Interviewer: Which surface of the target does the binder cover?

Designer: A patch of strands, loops and one helix on a LytTR family transcriptional regulator from Bacteroidales. The binder is an antibody Fv, numbered sequentially along each chain. Every structure and binding effect here is computed, not measured.

Interviewer: The target sequence is: MKELIFSNSGTELLKIRPEDIIYIEADGNYCCMHLRGGFKQQLWFNRQRFISIISSQLRDEKPTFIVVGRSYIINMAYIFRINPVQSEVVLFDSAAPAQTSLHASQEALNRLKKEILAINQTKDYE

The starting design is: VH: EVQLVESGGGLVQPGGSLRLSCATSGYTFSKYEMHWMRQAPGKGLEWVAGISVSSEFPSYADSVKGRFTISVDKSKNTLYLQMNSLRAEDTAVYYCARLGKVKDYGGPGGFDVWGQGTLVTVSS VL: DIQMTQSPSSLSASVGDRVTITCRASQDILNYLNWYQQKPGKAPKLLIYYADTLQSGVPSRFSGSGSGTDYTLTISSLQPEDFATYYCQQTDIMPLTFGAGTKVEIK

Modelled complex:
């Protein structure tokens, strides 16, 4: 089972399985990692560094994480419902007591729908 | 015109306290991160603390953690730095600055607007 | 913490000279590297951000380049108003860190 291993600050090392990461939420120039069970971990670097980490360490044929708008990187395994008209994407984590509802623009969510459908078509060729 | 104006510097004895203010105008305060930098006499620049104005989430250099508190008053468009337990090595000109953004969500830009600075002298 | 090593610490140059200042980060900073100019008694002024993007209002004789750990500020034809101290700074990972500065002086 692959793990991500990376420094969060000069003294902190994080070791985390990709399946335990639900989504990353950008907060200004730094981001918050939302984990299964409702745990949160502050990341002391911007969203582009997280993208670099997953690119270098998760050499998957299909993306595990997808960028949604300016604010989110979402683990695709947890996407439950996408409603561009209502500007809502809903994530489902069976370890948490409630669904997570995220706000993103209609444009960002229409693009997310297209990307998910394209990935599923690519899977069918294998 | 975007303006940042610091105030509150002065002479203080070791162990004392000061509160710095940074009045902002000419832009939407809540859209940016605001930071404090300092520069000791004859020395280089040092980052001290930063805050996301919208979420009010703060960050601190290790040298000031537990002694300094960064905060904002959104209704007054003002950034603050409460400095407690001051030490001689805290003597510096303190600048507030606005962190710019890369046009698309490519991450943080540079500090594109700075105040004039306010001098803090910690001396017995 | 990311250490920023700036060189040279000072240099002397004449008006019209091409000036090059370098900055090395202790690890890859993904081009989140900024350059500032500071004159005595004044606040720093942003020149370049994101390694190579010129800040609005800054003369085109200033340029930035580099990637990974190695970055360069170039002044293509030094002008009298360019005699100042220059700082590099990374905004990739907290704590934000500056180089020690390069003082550019008249010969």
């Amino acid at each position: 089972m692959k793990e991500l291993i990376f420094s969060n600050s000069g003294t902190e090392l994080l070791k985390i399985r990709p399946e335990d990461i639900i989504y990353i939420e950008a907060d200004g120039n730094y981001c918050c990692m939302h984990l299964r069970g409702g745990f949160k971990q502050q990341l002391w670097f911007n969203r582009q560094r997280f993208i670099s980490i997953i690119s270098s360490q998760l050499r998957d044929e299909k993306p595990t994480f997808i960028v949604v708008g300016r604010s989110y990187i979402i683990n695709m395994a947890y996407i439950f419902r996408i409603n561009p008209v209502q500007s809502e994407v809903v994530l489902f984590d069976s370890a948490a007591p409630a669904q997570t509802s995220l706000h993103a623009s209609q444009e960002a969510l229409n693009r997310l729908k297209k990307e998910i459908l394209a990935i599923n078509q690519t899977k069918d060729y294998e | 015109e975007v303006q940042l104006v610091e105030s509150g510097g002065g002479l203080v004895q070791p162990g004392g306290s000061l509160r710095l203010s940074c009045a902002t105008s000419g832009y939407t305060f809540s859209k940016y991160e605001m930071h404090w930098m300092r520069q000791a006499p004859g020395k280089g620049l040092e980052w001290v603390a930063g805050i996301s104005v919208s979420s009010e989430f703060p960050s601190y250099a290790d040298s000031v953690k537990g002694r300094f508190t960064i905060s904002v008053d959104k209704s007054k468009n003002t950034l603050y730095l409460q400095m407690n337990s001051l030490r001689a090595e805290d003597t510096a000109v303190y600048y507030c600055a606005r962190l710019g953004k890369v046009k698309d969500y490519g991450g943080p830009g540079g500090f594109d607007v700075w105040g004039q600075g306010t001098l803090v002298t910690v001396s017995s | 913490d990311i250490q920023m090593t700036q060189s040279p610490s000072s240099l002397s140059a004449s008006v019209g000279d091409r000036v090059t200042i370098t900055c090395r980060a202790s690890q890859d900073i993904l081009n989140y590297l900024n350059w500032y100019q500071q004159k005595p008694g004044k606040a720093p002024k942003l020149l370049i951000y994101y390694a190579d993007t010129l800040q609005s209002g800054v003369p085109s004789r200033f340029s930035g380049s580099g990637s990974g750990t190695d970055y360069t500020l170039t002044i293509s034809s030094l002008q009298p108003e360019d005699f100042a101290t220059y700082y590099c700074q990374q905004t990739d990972i907290m704590p934000l860190t500056f180089g020690a500065g390069t003082k550019v002086e008249i010969k």

The first round puts phenylalanine in place of heavy-chain Pro108, which rests against target Asn29 and Asn46, and threonine in place of light-chain Ile93, which lies against target Arg49. Are these changes predicted to make the binder less effective?

Designer: Yes, far less effective in the prediction, with no reliable placement on the target. A bulky ring may crowd the asparagines, or threonine may cover the arginine poorly, but this round cannot separate the two.

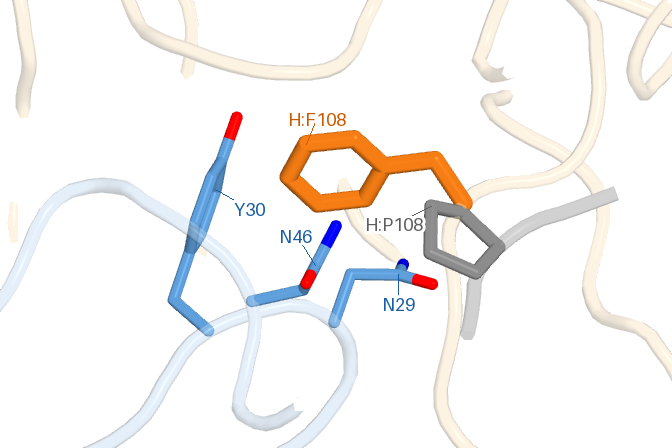
Phenylalanine (orange) in place of heavy-chain Pro108 (gray), with target Asn29, Tyr30 and Asn46 (blue). Dashes in these pictures mark polar contacts in a single prediction; the text goes by what most predictions agree on, which may be fewer bonds.

Interviewer: Heavy-chain Glu33, in CDR-H1, hydrogen-bonds to the backbone of target Asn29 and touches target Tyr30. With glutamine in its place, would modelled binding get stronger?

Designer: No, predicted binding weakens sharply, and the complex becomes uncertain. Glutamine keeps the length but loses the charge, so that backbone bond may need a carboxylate as its acceptor.

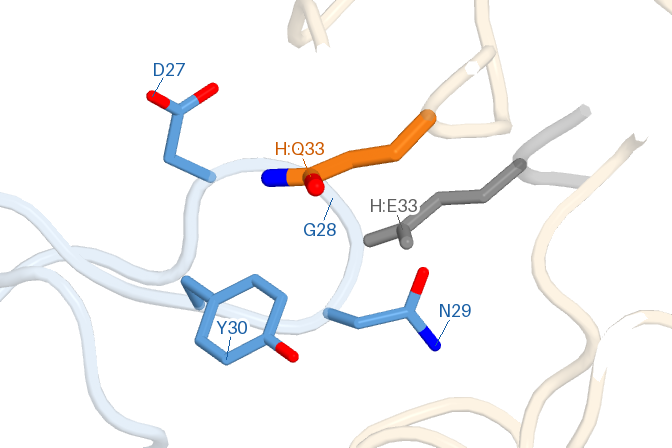
Glutamine in place of heavy-chain Glu33, with target Asp27, Gly28, Asn29 and Tyr30.

Interviewer: Heavy-chain Ser52 and Gly107 only graze target Asp27 and Asn29, respectively. Is weaker binding predicted with glutamate in place of each?

Designer: Yes, much weaker binding is predicted, and no dependable arrangement emerges. Repulsion from target Asp27 is plausible, as is crowding where the glycine sat, though neither is isolated.

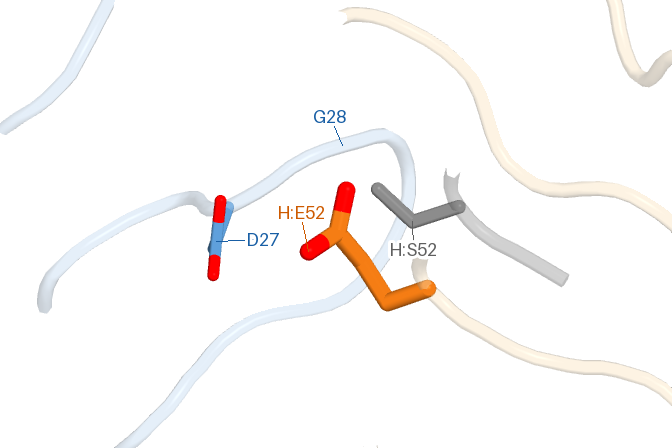
Glutamate in place of heavy-chain Ser52, with target Asp27 and Gly28.

Interviewer: Light-chain Leu30, in CDR-L1, leans on Arg49 in the target's helix. Does lysine in its place strengthen the predicted hold?

Designer: No, modelled binding gets far weaker. The new contacts are unclear, but a positive charge beside an arginine would probably be repelled.

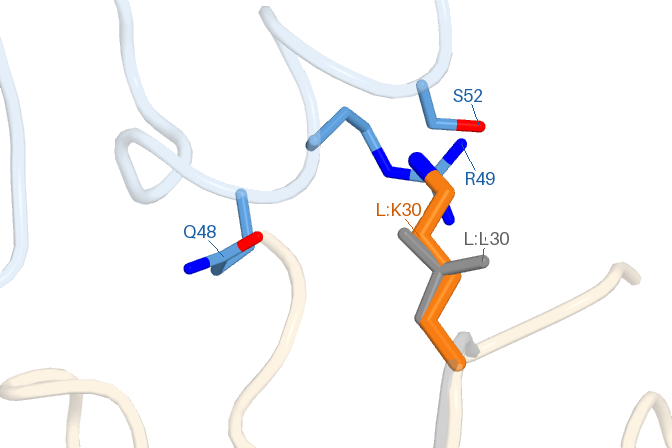
Lysine in place of light-chain Leu30, laid onto the earlier pose, with target Gln48, Arg49 and Ser52.

Interviewer: Heavy-chain Tyr105 touches target Arg70 and bonds through its backbone to target Gln48, while light-chain Asp92 forms a salt bridge with target Arg49. Should we expect improvement from phenylalanine in place of Tyr105 and tyrosine in place of Asp92?

Designer: No, expect a steep decline, with no settled binding geometry. Losing the salt bridge is a likely cause, although the missing heavy-chain hydroxyl could contribute.

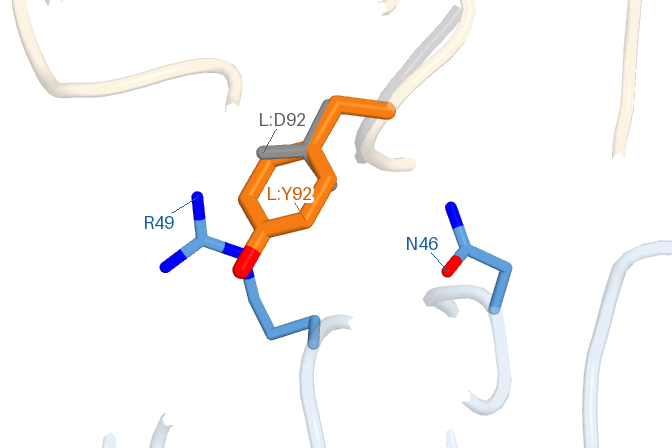
Tyrosine in place of light-chain Asp92, laid onto the earlier pose, with target Asn46 and Arg49.

Interviewer: Back to heavy-chain Pro108, in CDR-H3 against target Asn29 and Asn46. Is histidine in its place expected to make the binder less effective?

Designer: Yes, it is predicted to be less effective, and its placement is uncertain. Proline's compact, rigid ring may fit where histidine cannot. The starting design remains the current lead.

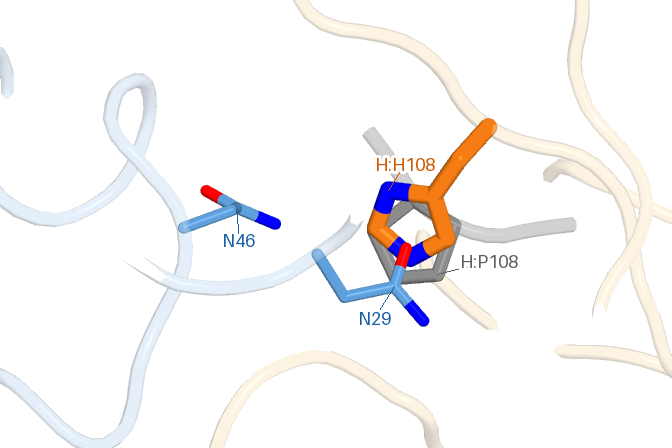
Histidine in place of heavy-chain Pro108, with target Asn29 and Asn46.

Interviewer: Light-chain Tyr32 lies against target Asn46 and Gln48. With glycine in its place, would predicted binding get stronger?

Designer: Yes, it is computed to get stronger, and this becomes the current lead. Glycine makes no lasting target contact, but the binder shifts. Heavy-chain Ser59 now touches and hydrogen-bonds to target Tyr30, heavy-chain Pro108 reaches target Gly28, and heavy-chain Leu99 eases off target Asn29. The gain probably comes from this repositioning.

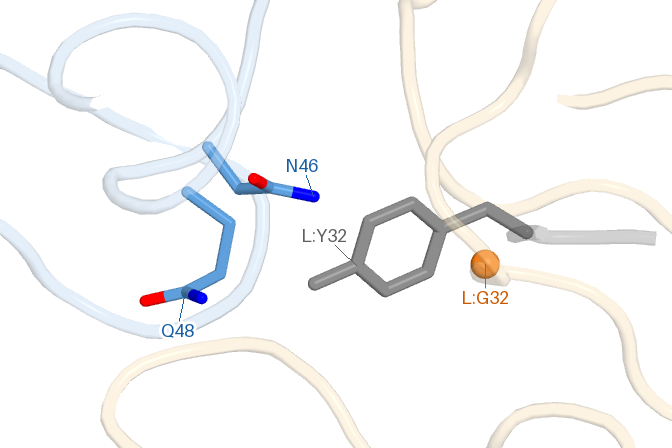
Glycine in place of light-chain Tyr32, with target Asn46 and Gln48.

Interviewer: Heavy-chain Glu33 now bonds to both backbone and side chain of target Asn29, while heavy-chain Leu99 skims target Gly28 and Asn29. Is weaker binding predicted with aspartate in place of Glu33 and isoleucine in place of Leu99?

Designer: No, comparable binding is expected. The binder moves, and both new residues hydrogen-bond to target Asn29, isoleucine through its backbone. Heavy-chain Ser54 and Ser55 gain bonds to target Asp27, while heavy-chain Ser59 loses target Tyr30. Gains and losses appear to cancel, and neither change is kept.

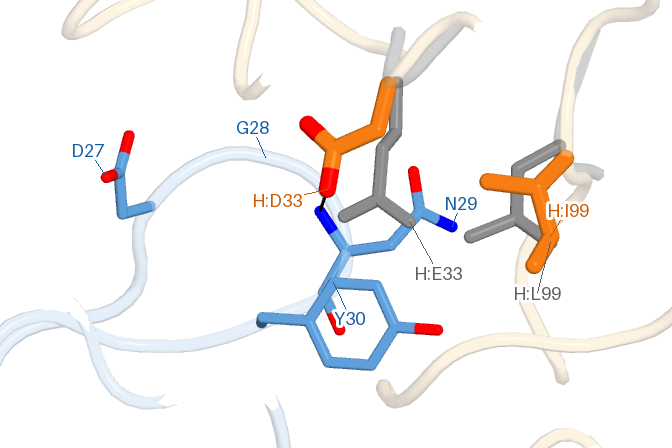
Aspartate and isoleucine in place of heavy-chain Glu33 and Leu99, the old binder laid onto the new pose, with target Asp27 through Tyr30.

Interviewer: Heavy-chain Lys101 just brushes target Arg70. Does arginine in its place strengthen the modelled hold?

Designer: No, predicted binding stays roughly where it was, and lysine remains. The new arginine sits near the like charge of target Arg70, perhaps at little cost because lysine is positive too.

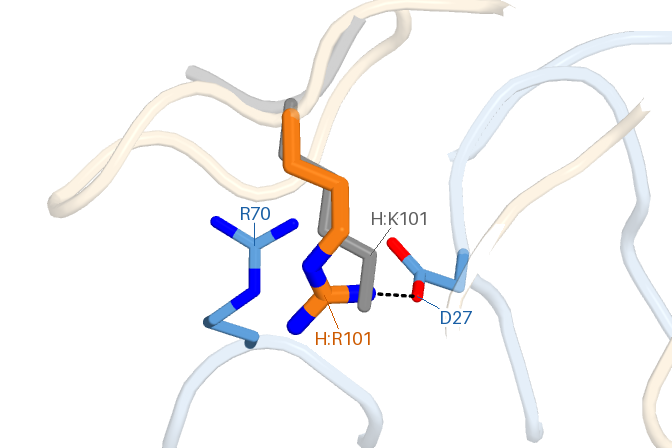
Arginine in place of heavy-chain Lys101, with target Asp27 and Arg70.

Interviewer: Heavy-chain Pro108 now nestles against target Gly28, Asn29 and Asn46. Should we expect improvement from phenylalanine in its place, as the only change?

Designer: No, expect a large decline. Of those partners, phenylalanine keeps only Asn46. The binder shifts, and despite new contacts elsewhere, heavy-chain Glu33 loses its bonds to target Asn29. As with histidine, a larger ring seems to fit poorly against this loop.

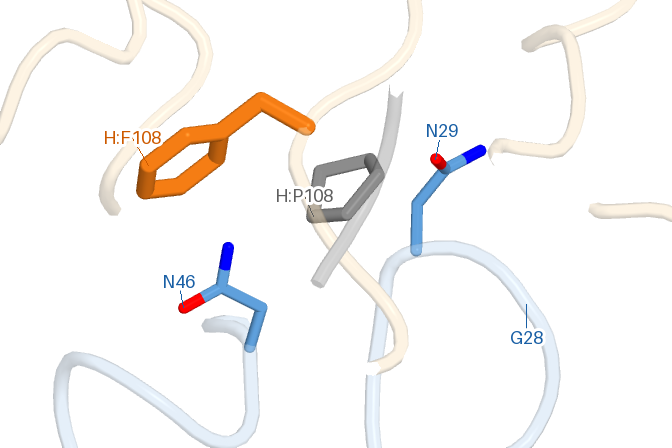
Phenylalanine in place of heavy-chain Pro108, with target Gly28, Asn29 and Asn46.

Interviewer: Heavy-chain Pro58 has only faint contact with target Tyr30 and Trp44, as does heavy-chain Leu99 with target Gly28 and Asn29. Are threonine in place of Pro58 and glutamine in place of Leu99 expected to make the binder less effective?

Designer: No, more effective by prediction, and both join the current lead. Threonine stays at the margin, while glutamine hydrogen-bonds to target Asn29. Heavy-chain Ser55 gains a bond to target Asp27, though heavy-chain Phe57 leaves target Trp44. Pairing amide with amide plausibly helps, but removing a proline could also relax CDR-H2, so neither change gets sole credit.

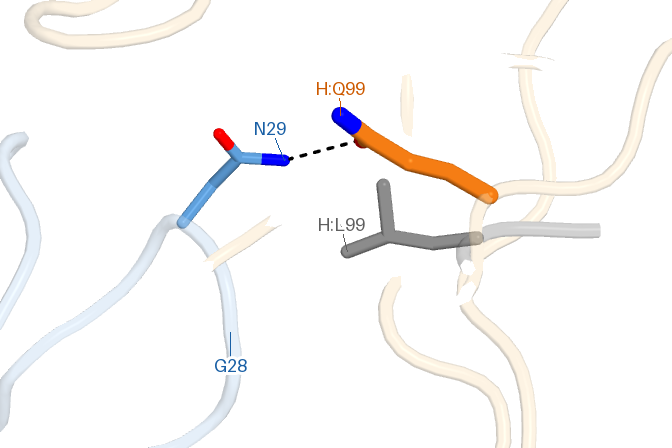
Glutamine in place of heavy-chain Leu99, with target Gly28 and Asn29.

Interviewer: Light-chain Asp92, in CDR-L3, has its salt bridge to target Arg49 and a backbone bond to target Asn46. With glutamate in its place, would computed binding get stronger?

Designer: No, it is predicted to weaken greatly, leaving no trustworthy model of the complex. The charge is unchanged, which suggests that aspartate's shorter reach matters.

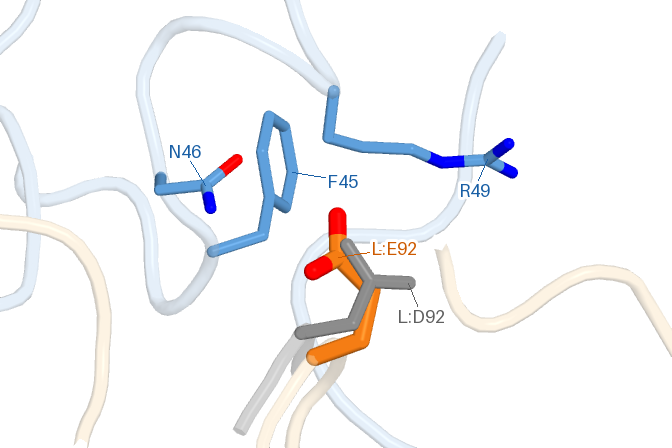
Glutamate in place of light-chain Asp92, with target Phe45, Asn46 and Arg49.

Interviewer: Heavy-chain Phe57 sits on the target's strands, at Tyr30 and Gln42. Is weaker binding predicted with lysine in its place?

Designer: No, similar binding is expected. Lysine keeps both contacts and hydrogen-bonds to target Gln42. However, heavy-chain Gly50 and Ser52 lose contacts with target Tyr30, and heavy-chain Lys101 loses a salt bridge to target Asp27, which may offset the gain. Phenylalanine stays.

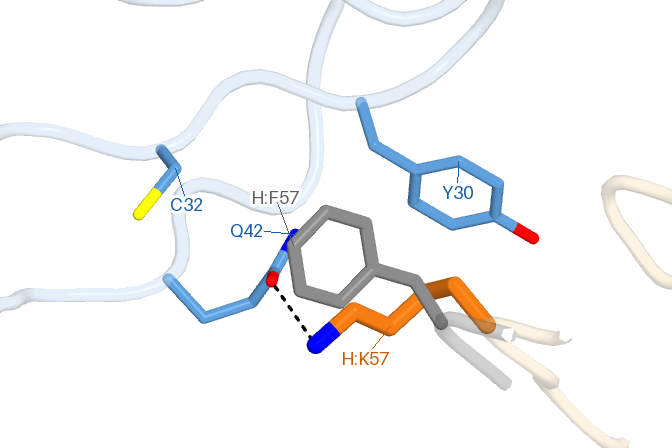
Lysine in place of heavy-chain Phe57, with target Tyr30, Cys32 and Gln42.

Interviewer: Now take histidine in place of that same Phe57, with tryptophan in place of heavy-chain Gly106, which lightly meets target Gly28 and Arg70. Does the pair strengthen the predicted hold?

Designer: No, computed binding is about the same. Histidine keeps target Gln42 but not Tyr30, and tryptophan lies against target Arg70. That added contact may balance the losses, which again include the salt bridge to target Asp27. Neither change is carried forward.

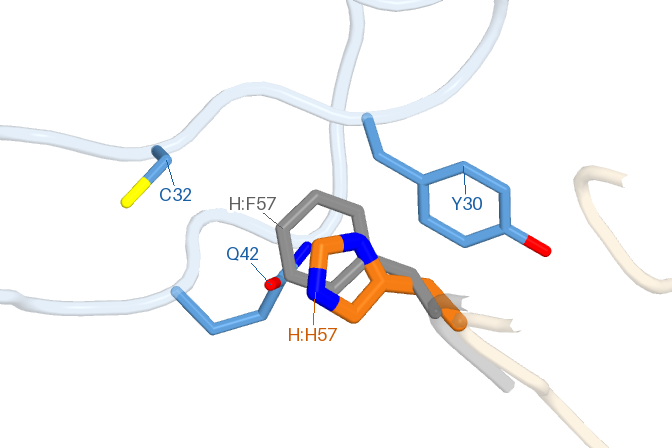
Histidine in place of heavy-chain Phe57, with target Tyr30, Cys32 and Gln42.

Interviewer: Light-chain Gly32 has no persistent target contact. Should we expect improvement from tyrosine in its place?

Designer: Yes, improvement is expected, and the change is kept. The ring again covers target Asn46 and Gln48. Light-chain Asp92 adds a bond to target Asn46 and heavy-chain Phe57 reaches target Cys32, though some bonds elsewhere are lost. Removing this tyrosine helped earlier, so its value seems to depend on the intervening heavy-chain changes. The contacts do not fully explain the reversal.

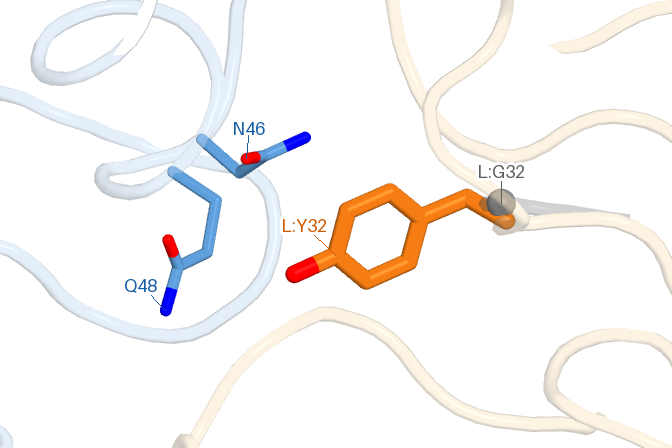
Tyrosine in place of light-chain Gly32, with target Asn46 and Gln48.

Interviewer: Which design comes out best overall?

Designer: The one from that round: VH: EVQLVESGGGLVQPGGSLRLSCATSGYTFSKYEMHWMRQAPGKGLEWVAGISVSSEFTSYADSVKGRFTISVDKSKNTLYLQMNSLRAEDTAVYYCARQGKVKDYGGPGGFDVWGQGTLVTVSS VL: DIQMTQSPSSLSASVGDRVTITCRASQDILNYLNWYQQKPGKAPKLLIYYADTLQSGVPSRFSGSGSGTDYTLTISSLQPEDFATYYCQQTDIMPLTFGAGTKVEIK

It differs from the start only by threonine in place of heavy-chain Pro58 and glutamine in place of heavy-chain Leu99. It is predicted to bind far better, with a confidently modelled interface.

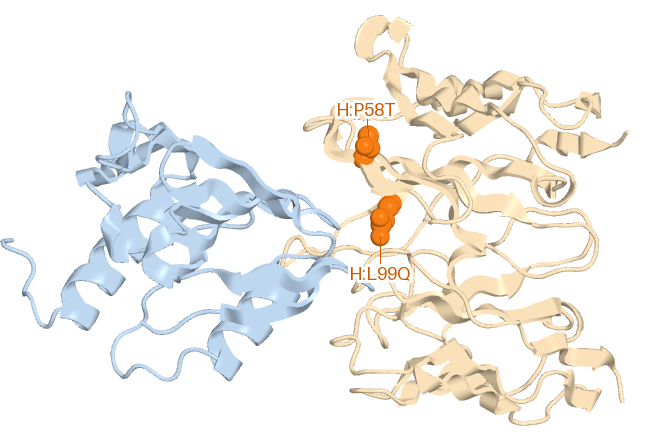
The final complex, with the target pale blue, the binder pale orange, and heavy-chain Thr58 and Gln99 as orange spheres.

Interviewer: So what does this target want from a binder?

Designer: Around target Asn29, the predictions favor polar partners and a close fit from the heavy chain: a carboxylate at 33, compact proline at 108, and glutamine at 99 together with threonine at 58. Heavy-chain serines at 52, 55 and 59 supply hydrogen bonds to target Asp27 or Tyr30.

Around target Arg49, they favor light-chain Asp92, flanked by nonpolar Leu30 and Ile93. Light-chain Met94 pairs backbones with target Trp44, and light-chain Tyr32 is preferred once the heavy-chain changes are present. Heavy-chain positions 57 and 101 tolerate the alternatives tried.

The predictions disfavor larger rings at heavy-chain 108, a neutral amide at heavy-chain 33, glutamates together at heavy-chain 52 and 107, lysine at light-chain 30, and even a slightly longer acid at light-chain 92.